# Editing a nanobody against YitW

The target was the MIP18 family protein YitW, from Bacillales.

Target sequence: MEDSRTALLMEKLEEVVDPDLQIDIVNLGLIYSIDFPDEDYCHIRMTMTSMGCPHTGTIVAEVKYLAEQTFPELNEVQVELVWSPPWTKDRLSSLARYALGVHM

Starting nanobody, numbered sequentially rather than by an antibody scheme: QVQLVESGGGLVQPGGSLRLSCAASGFTISKRILTWVRQAPGKGPEWIAVIWISGITYRTDSTKGRFTISRDNAKNTLYLQMTSLKPEDTALYYCAKIRGGLDIDGFLYRGPGTQVTVSS

The two are predicted to dock like this:
Amino acid sequence: MEDSRTALLMEKLEEVVDPDLQIDIVNLGLIYSIDFPDEDYCHIRMTMTSMGCPHTGTIVAEVKYLAEQTFPELNEVQVELVWSPPWTKDRLSSLARYALGVHM
Amino acid sequence: QVQLVESGGGLVQPGGSLRLSCAASGFTISKRILTWVRQAPGKGPEWIAVIWISGITYRTDSTKGRFTISRDNAKNTLYLQMTSLKPEDTALYYCAKIRGGLDIDGFLYRGPGTQVTVSS
Repeated sequence: MEDSRTALLMEKLEEVVDPDLQIDIVNLGLIYSIDFPDEDYCHIRMTMTSMGCPHTGTIVAEVKYLAEQTFPELNEVQVELVWSPPWTKDRLSSLARYALGVHM
Repeated sequence: QVQLVESGGGLVQPGGSLRLSCAASGFTISKRILTWVRQAPGKGPEWIAVIWISGITYRTDSTKGRFTISRDNAKNTLYLQMTSLKPEDTALYYCAKIRGGLDIDGFLYRGPGTQVTVSS
């Protein structure tokens, strides 16, 4: 069930771009979940298109920063990098598939 | 409060040109992925073009390169330049922010649209 806070943060996270692909992490399907377990806490699960991407640390830090700026009342934002389930091209939005030339 | 207001539509002869404007308020257009969408009578919405935060643009093949999206960040305004207009381009044109990708039925917000009518 989508929370209005989740929708707002997803909109902001479109500002975070994978520098190799030049597509934002939302349209790449890198955000697996955004949860607010209580009033003071936000938990974000995300992945990358491959393990060992040199930009991973920068992207994770940017996600945390934007969530903190979007919800300054929170005590903590946790960004958890996960590899299961592994990312696949099925995660791409229709727009991202078109931009990357991954048609069908 | 987020608001998008389109203008520049009207009646035009085949082969003509129009520039549609979409004035945005309540947010900065250069920090959003924005689209132009059209809806002809009796048809579902059709995506026309998108501009990414970076400024890179993509457009639907169906218009055969005749329509170009752009923006003026200083005026917080999105544009659609239309050329070589045909009767099949007759539609309500609106700008929109689509929820995560090109889910045309899943708008986060859109304008009321501006009518374009192409007839001789």

Nothing was measured in a lab: a prediction model supplied every structure and judged every outcome.

## CDR3 and CDR2 around target S94 to A99

The first variant made four edits in the binder's CDR3 loop: K97G, G101S, L102H and Y109K. K97 had formed a salt bridge with target E14, G101 a backbone hydrogen bond to target N27, and Y109 a hydrogen bond to target E11, while L102 lay against target S94 and L95. Predicted binding was weaker, so the starting design remained the baseline. The variant could not be placed reliably on the target, and no single edit could be blamed.

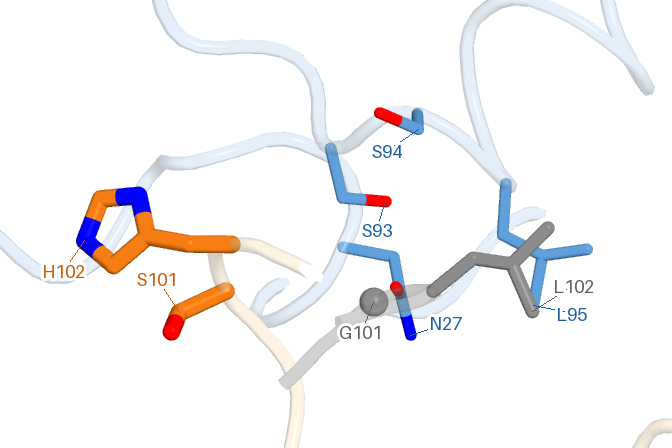
G101S and L102H laid onto the earlier pose near target N27, S94 and L95, with old side chains gray, new ones orange and target residues blue. Only one of the repeated predictions is pictured each time, with dashes for its possible hydrogen bonds; only those that persist from model to model count as bonds in the text.

Next came Y58L in CDR2 and I104M in CDR3. Y58 had rested on target Y98 and A99, whereas I104 had no consistent partner. The variant ranked higher and became the baseline. L58 kept the contact with target Y98, M104 found no steady contact, and binder L102 gained a backbone hydrogen bond to target S94. Leucine may have fitted this hydrophobic patch better than the bulkier tyrosine, though the two edits were not separated.

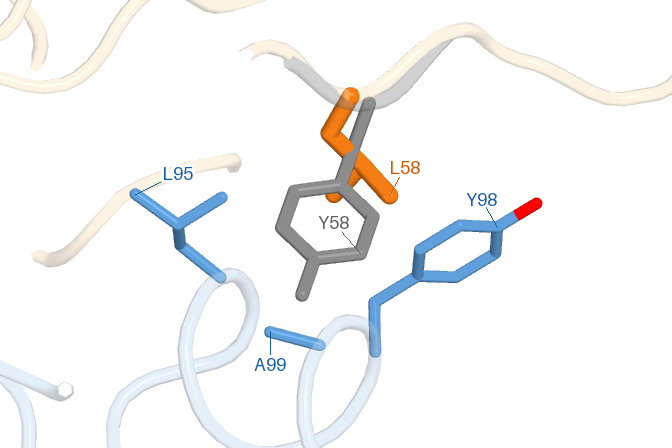
Y58L beside target L95, Y98 and A99.

G101L replaced a CDR3 glycine that now only grazed target N27, S93, S94 and L95. Predicted affinity was lower, and the glycine stayed. The leucine barely reached target V26, and the bond from binder L102 to target S94 disappeared. Glycine permits backbone angles that other residues resist, so the loop may have needed that freedom.

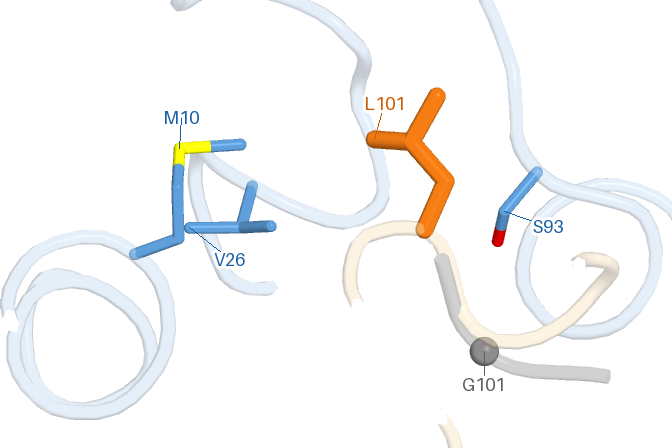
G101L near target M10, V26 and S93, with the old binder laid onto the new pose.

W52L and G100P were tried together. In CDR2, W52 had covered target I23 and L95; in CDR3, G100 had brushed target N27, S93 and S94. The pair was predicted to strengthen binding and was carried forward. L52 still met target L95, while P100 settled against target M10, E11 and E14. Binder K31 and R32 gained contacts with target E15, and binder I53 traded target E15 for V17, although some packing around target S94 and L95 was lost. A smaller residue at 52 and a stiffer CDR3 may together have seated the binder better on the acidic helix.

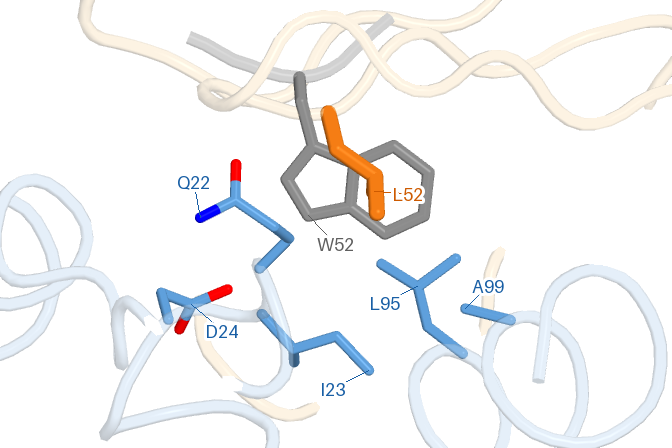
W52L among target Q22, I23, D24, L95 and A99.

## The target's acidic helix and the patch around its Y98

R32N changed a CDR1 arginine that formed salt bridges with target E11 and E15 but also sat near the like charge of target K12. This variant ranked lower and was dropped. Asparagine, short and neutral, made no lasting contact. The arginine's attraction to the glutamates probably outweighed its repulsion from the lysine.

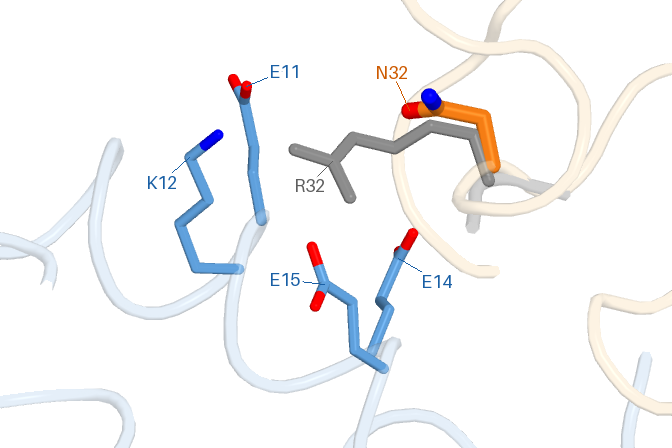
R32N facing target E11, K12, E14 and E15.

The following variant introduced two tyrosines, V50Y in CDR2 and L108Y in CDR3. V50 had only skimmed target L95, as L108 had target E11. Predicted binding was weaker, and neither edit was kept. Both rings pressed against those same partners, and binder L102 gained contacts, while binder I53 moved from target E14 to E15. These contacts did not explain the decline; extra packing alone was no guarantee of a better prediction.

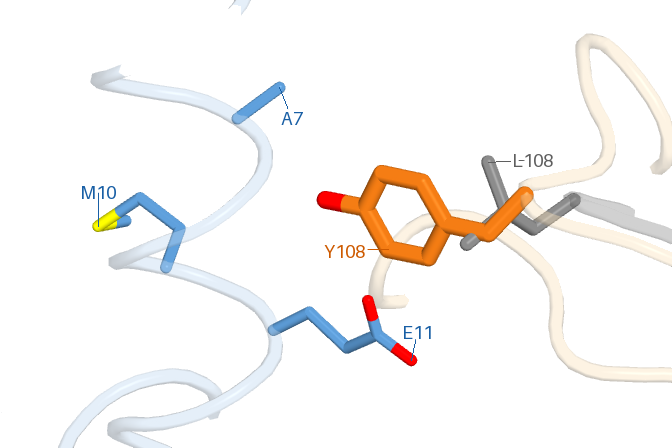
L108Y next to target A7, M10 and E11.

I56N and L58I both altered CDR2, where I56 had leaned on target Q22 and L58 on target Y98, A99 and H103. The edits lowered predicted affinity and were discarded. The binder shifted: N56 had no stable partner, I58 met target A99, V102 and H103 but left Y98, and binder L52 came off target L95. Binder R32 also swapped its salt bridge from target E11 to E14. Either the polar asparagine or isoleucine's branching close to the backbone could have unsettled the fit.

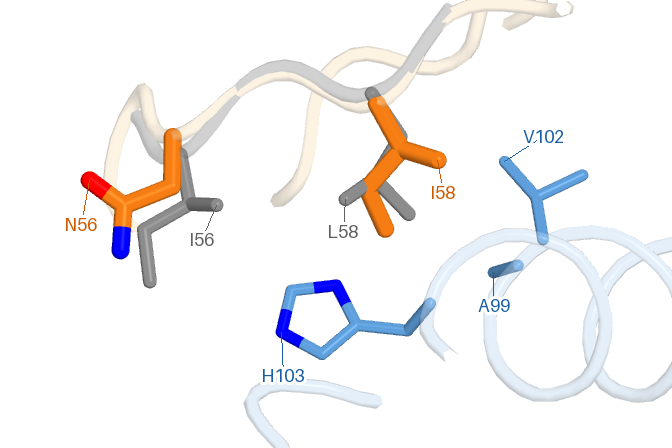
L58I and I56N with target A99, V102 and H103, the old binder laid onto the new pose.

In CDR3, K97H was combined with R99K. K97 had been paired with target E14, which binder R99 touched only lightly. The variant ranked below the baseline, which stood. H97 lay against target E11 without a salt bridge, and K99 remained peripheral. Histidine is shorter than lysine and mostly uncharged at neutral pH, so the lost charge pair was a plausible cause.

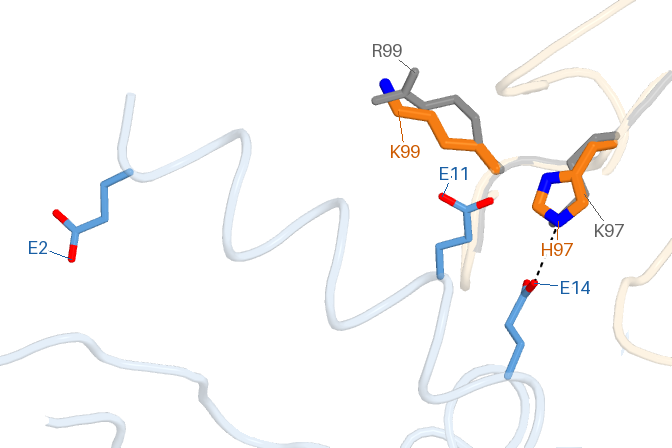
K97H and R99K near target E2, E11 and E14.

L58A, made alone, shortened the side chain that spanned target Y98, A99 and H103. Predicted binding was far weaker, so leucine was retained. Alanine scarcely reached target Y98 and A99, the binder shifted, and binder R59 lost its backbone hydrogen bond to target Y98. Leucine thus appeared both to fill the patch and to hold the neighboring backbone in position.

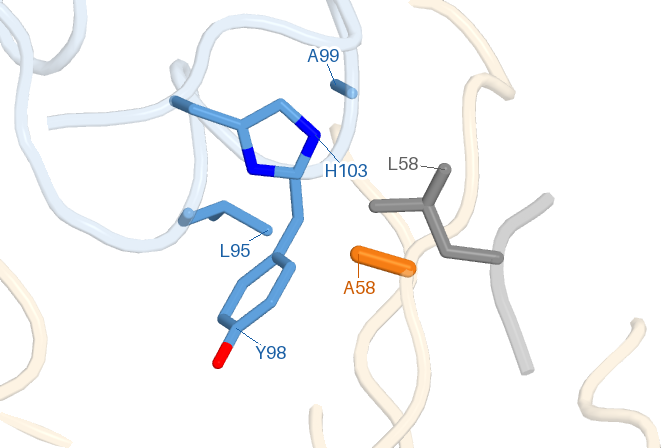
L58A opposite target L95, Y98, A99 and H103.

Another CDR3 variant carried K97R and P100V. The lysine had bridged to target E14, and the proline had sat on target M10, E11 and E14. This combination was predicted to weaken binding and was set aside. R97 formed its salt bridge with target E11 instead, and V100 lay against target V26. Keeping the charge did not keep the geometry, though either edit might have been responsible.

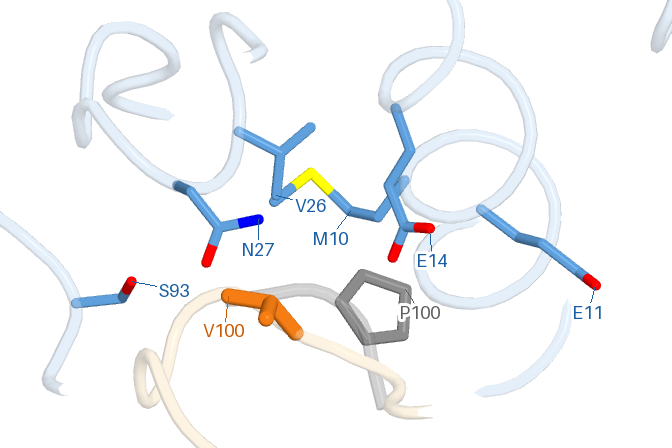
P100V amid target M10, E11, E14 and V26.

P100F and M104V replaced that same proline on the acidic helix and a methionine that by now rested on target L95 and Y98. Predicted affinity was about the same, and the baseline did not change. F100 met target S93, V104 had no regular contact, and binder L102 picked up target S94 and Y98. The new packing may have offset what was lost, suggesting that proline was not the only workable residue at 100.

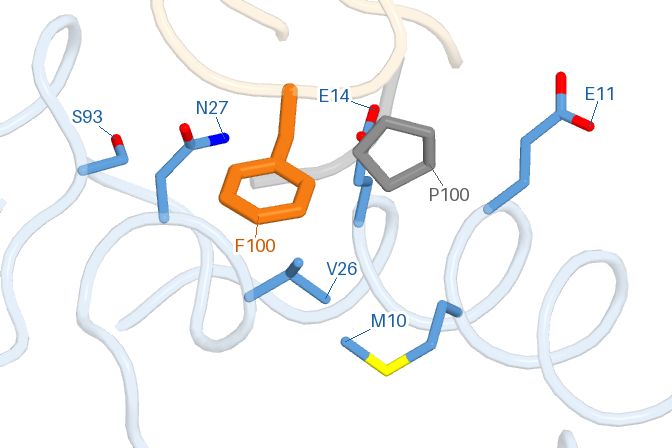
P100F with target M10, E11, E14 and S93.

M104D put a negative charge in place of the methionine lying on target L95 and Y98. The ranking hardly moved, and methionine stayed. Aspartate made no persistent contact, while binder L108 closed in on target E11. The methionine's packing seemed to contribute little.

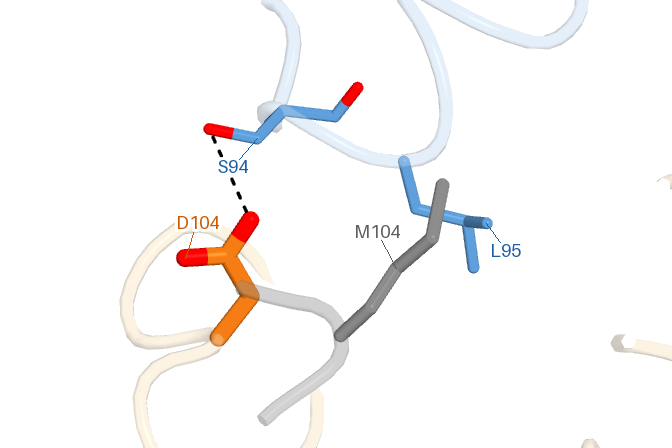
M104D near target S94 and L95, with the old binder laid onto the new pose.

Two leucines became lysines in L58K and L108K. L58 had covered target Y98, A99 and H103, whereas L108 just reached target E11. The variant ranked far lower and was not kept. No reliable pose emerged, so its contacts could not be read. A charge on the hydrophobic patch was the likelier problem, given the result for L58A, but L108K may have contributed.

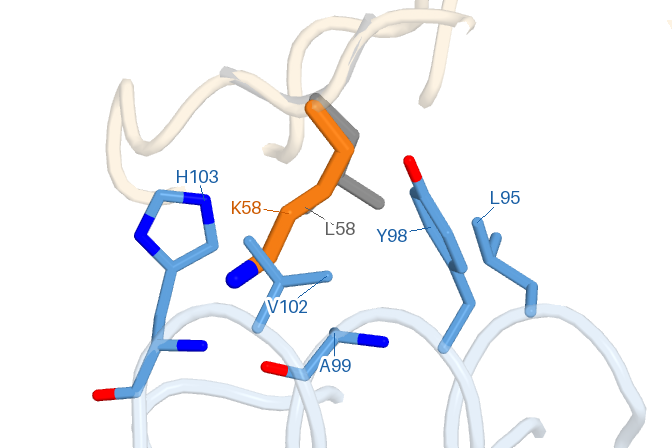
L58K laid onto the earlier pose beside target Y98, A99, V102 and H103.

## Around target E14, V17 and Q22

I53V removed one carbon from a CDR2 side chain that touched target E14 and V17. Predicted binding was stronger, making this the new baseline. Valine kept the contact with target V17 and gave up the one with E14. It may have left more room for the glutamate while preserving the hydrophobic pairing, although no new contact accounted for the gain.

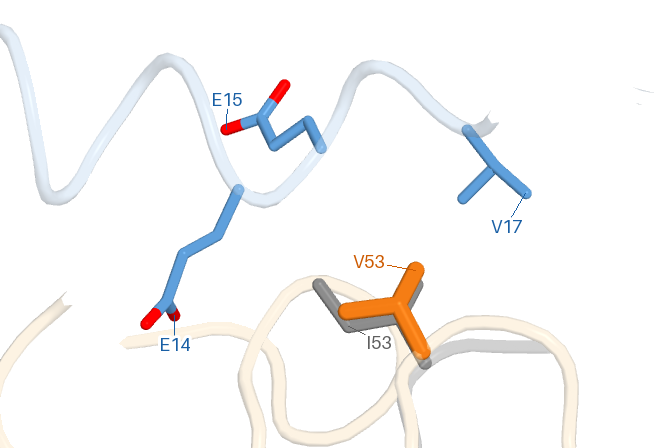
I53V alongside target E14, E15 and V17.

L58G was paired with I98V. Binder L58 had lain on target Y98 and A99, and binder I98, in CDR3, had grazed target E14. Predicted affinity was much lower, and both edits were dropped. G58 made only glancing contact with target Y98, and V98 had no steady partner. As with alanine, stripping the side chain at 58 probably left the patch unfilled.

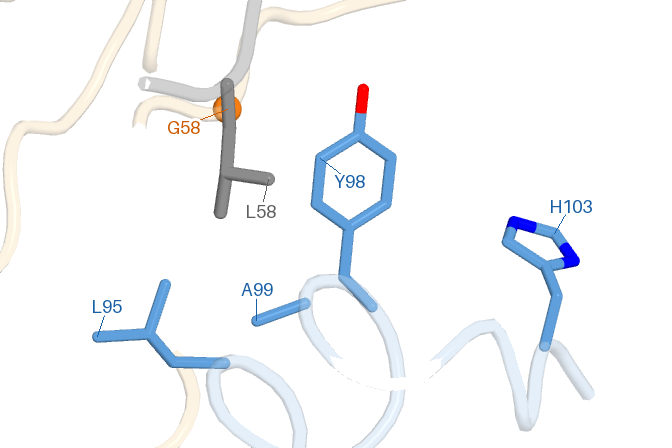
L58G across from target L95, Y98, A99 and H103.

One variant joined I33V in CDR1 to I98L, L102G and G106D in CDR3. I33 had packed against target E14 and L95; I98 had brushed the former, L102 the latter, and G106 had no steady contact. Together the edits ranked higher, and all four entered the baseline. V33 lay on target E14 and added a backbone hydrogen bond to it, and binder Y109 gained a hydrogen bond to target E11. The three edited CDR3 residues touched the target lightly at most. The smaller valine may have let CDR1 approach more closely, but its share of the gain was not isolated.

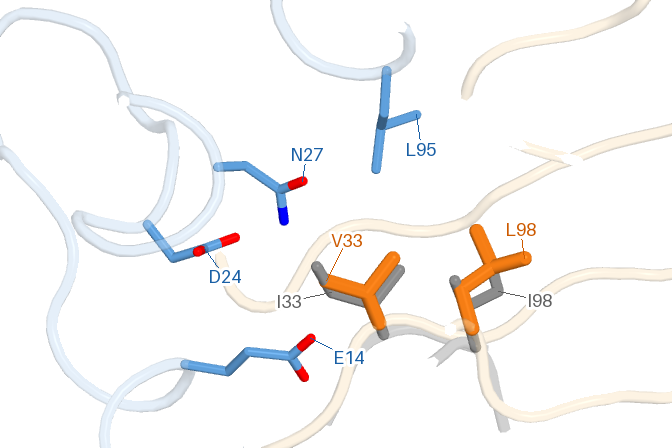
I33V and I98L near target E14, D24, N27 and L95.

R32V, R59Y, L98I and L108Y then altered all three loops. R32 had bridged target E11 and E15, R59 had a backbone hydrogen bond to target Y98, and L98 and L108 made only slight contacts. Predicted binding was essentially unchanged, so the baseline stood. V32 lost the salt bridges, Y59 kept the backbone bond, and I98 stayed marginal. Y108 took over from binder Y109 in bonding to target E11, and binder K97 lost target E14. New contacts, including binder V33 on target L95 and a backbone bond from binder M104 to target S94, may have compensated for the missing charge pairs.

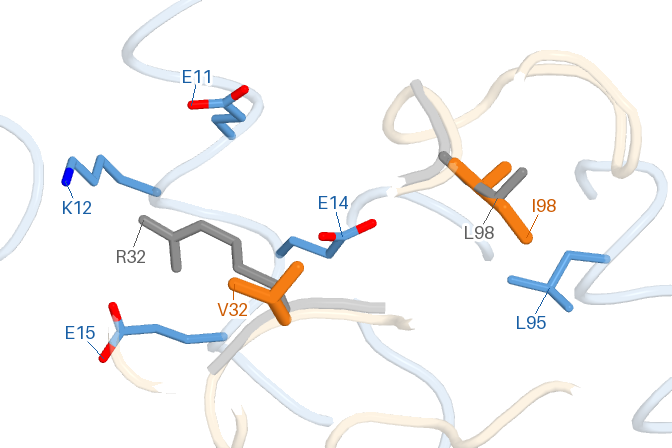
R32V and L98I with target E11, K12, E14, E15 and L95.

S54F replaced a CDR2 serine that nestled against target Q22 and hydrogen-bonded to its backbone. The edit was predicted to weaken binding greatly, and serine was kept. Phenylalanine lay on target V17 and Q22, and binder P100 gained target V26, but the hydrogen bond was gone. This spot probably suited a small polar group better than a large ring.

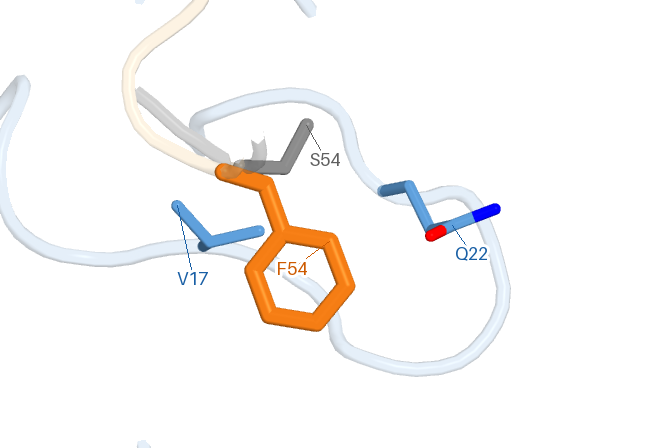
S54F beside target V17 and Q22.

## The whole interface

The best design carried I33V, W52L, I53V, Y58L, I98L, G100P, L102G, I104M and G106D. It ranked far higher than the start, and its interface was predicted with confidence.

Final sequence: QVQLVESGGGLVQPGGSLRLSCAASGFTISKRVLTWVRQAPGKGPEWIAVILVSGITLRTDSTKGRFTISRDNAKNTLYLQMTSLKPEDTALYYCAKLRPGGDMDDFLYRGPGTQVTVSS

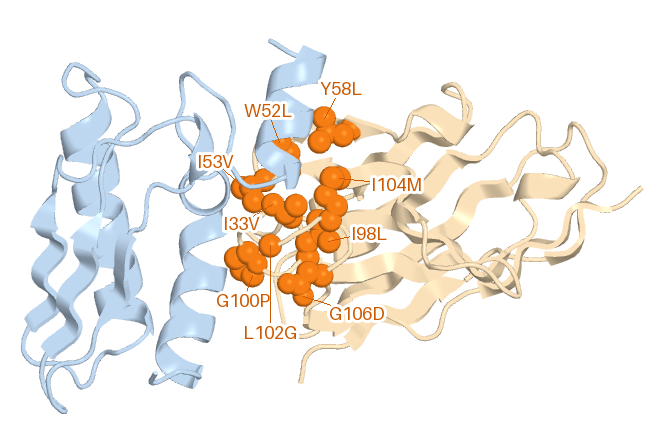
The final complex, with the target pale blue, the binder pale orange and side chains that differ from the start as orange spheres.

The predictions favored leucine at binder position 58, against target Y98 and A99, next to a backbone hydrogen bond from position 59. Alanine alone was very costly there, as were variants containing glycine or lysine, and designs with isoleucine or tyrosine also ranked lower, though alongside other edits. Nearby, binder W47 met target Y98, and the modest aliphatic side chains of V50 and L52 covered target L95.

At the target loop bearing V17 and Q22, the predictions favored small residues: valine over isoleucine at binder position 53, and a hydrogen-bonding serine over phenylalanine at 54.

Along the helix bearing target E11, E14 and E15, the favored design offered positive charges from R32 and K97, hydrogen bonds from V33 and Y109, and packing from P100. Removing either charge lowered the ranking, except in one variant where other contacts appeared to compensate. Binder position 104 was tolerant, whereas 101 did better as glycine than as leucine.

On these predictions, the things to avoid were shrinking or charging position 58, putting bulk at 54 or 101, and giving up salt bridges to the acidic helix with nothing to replace them.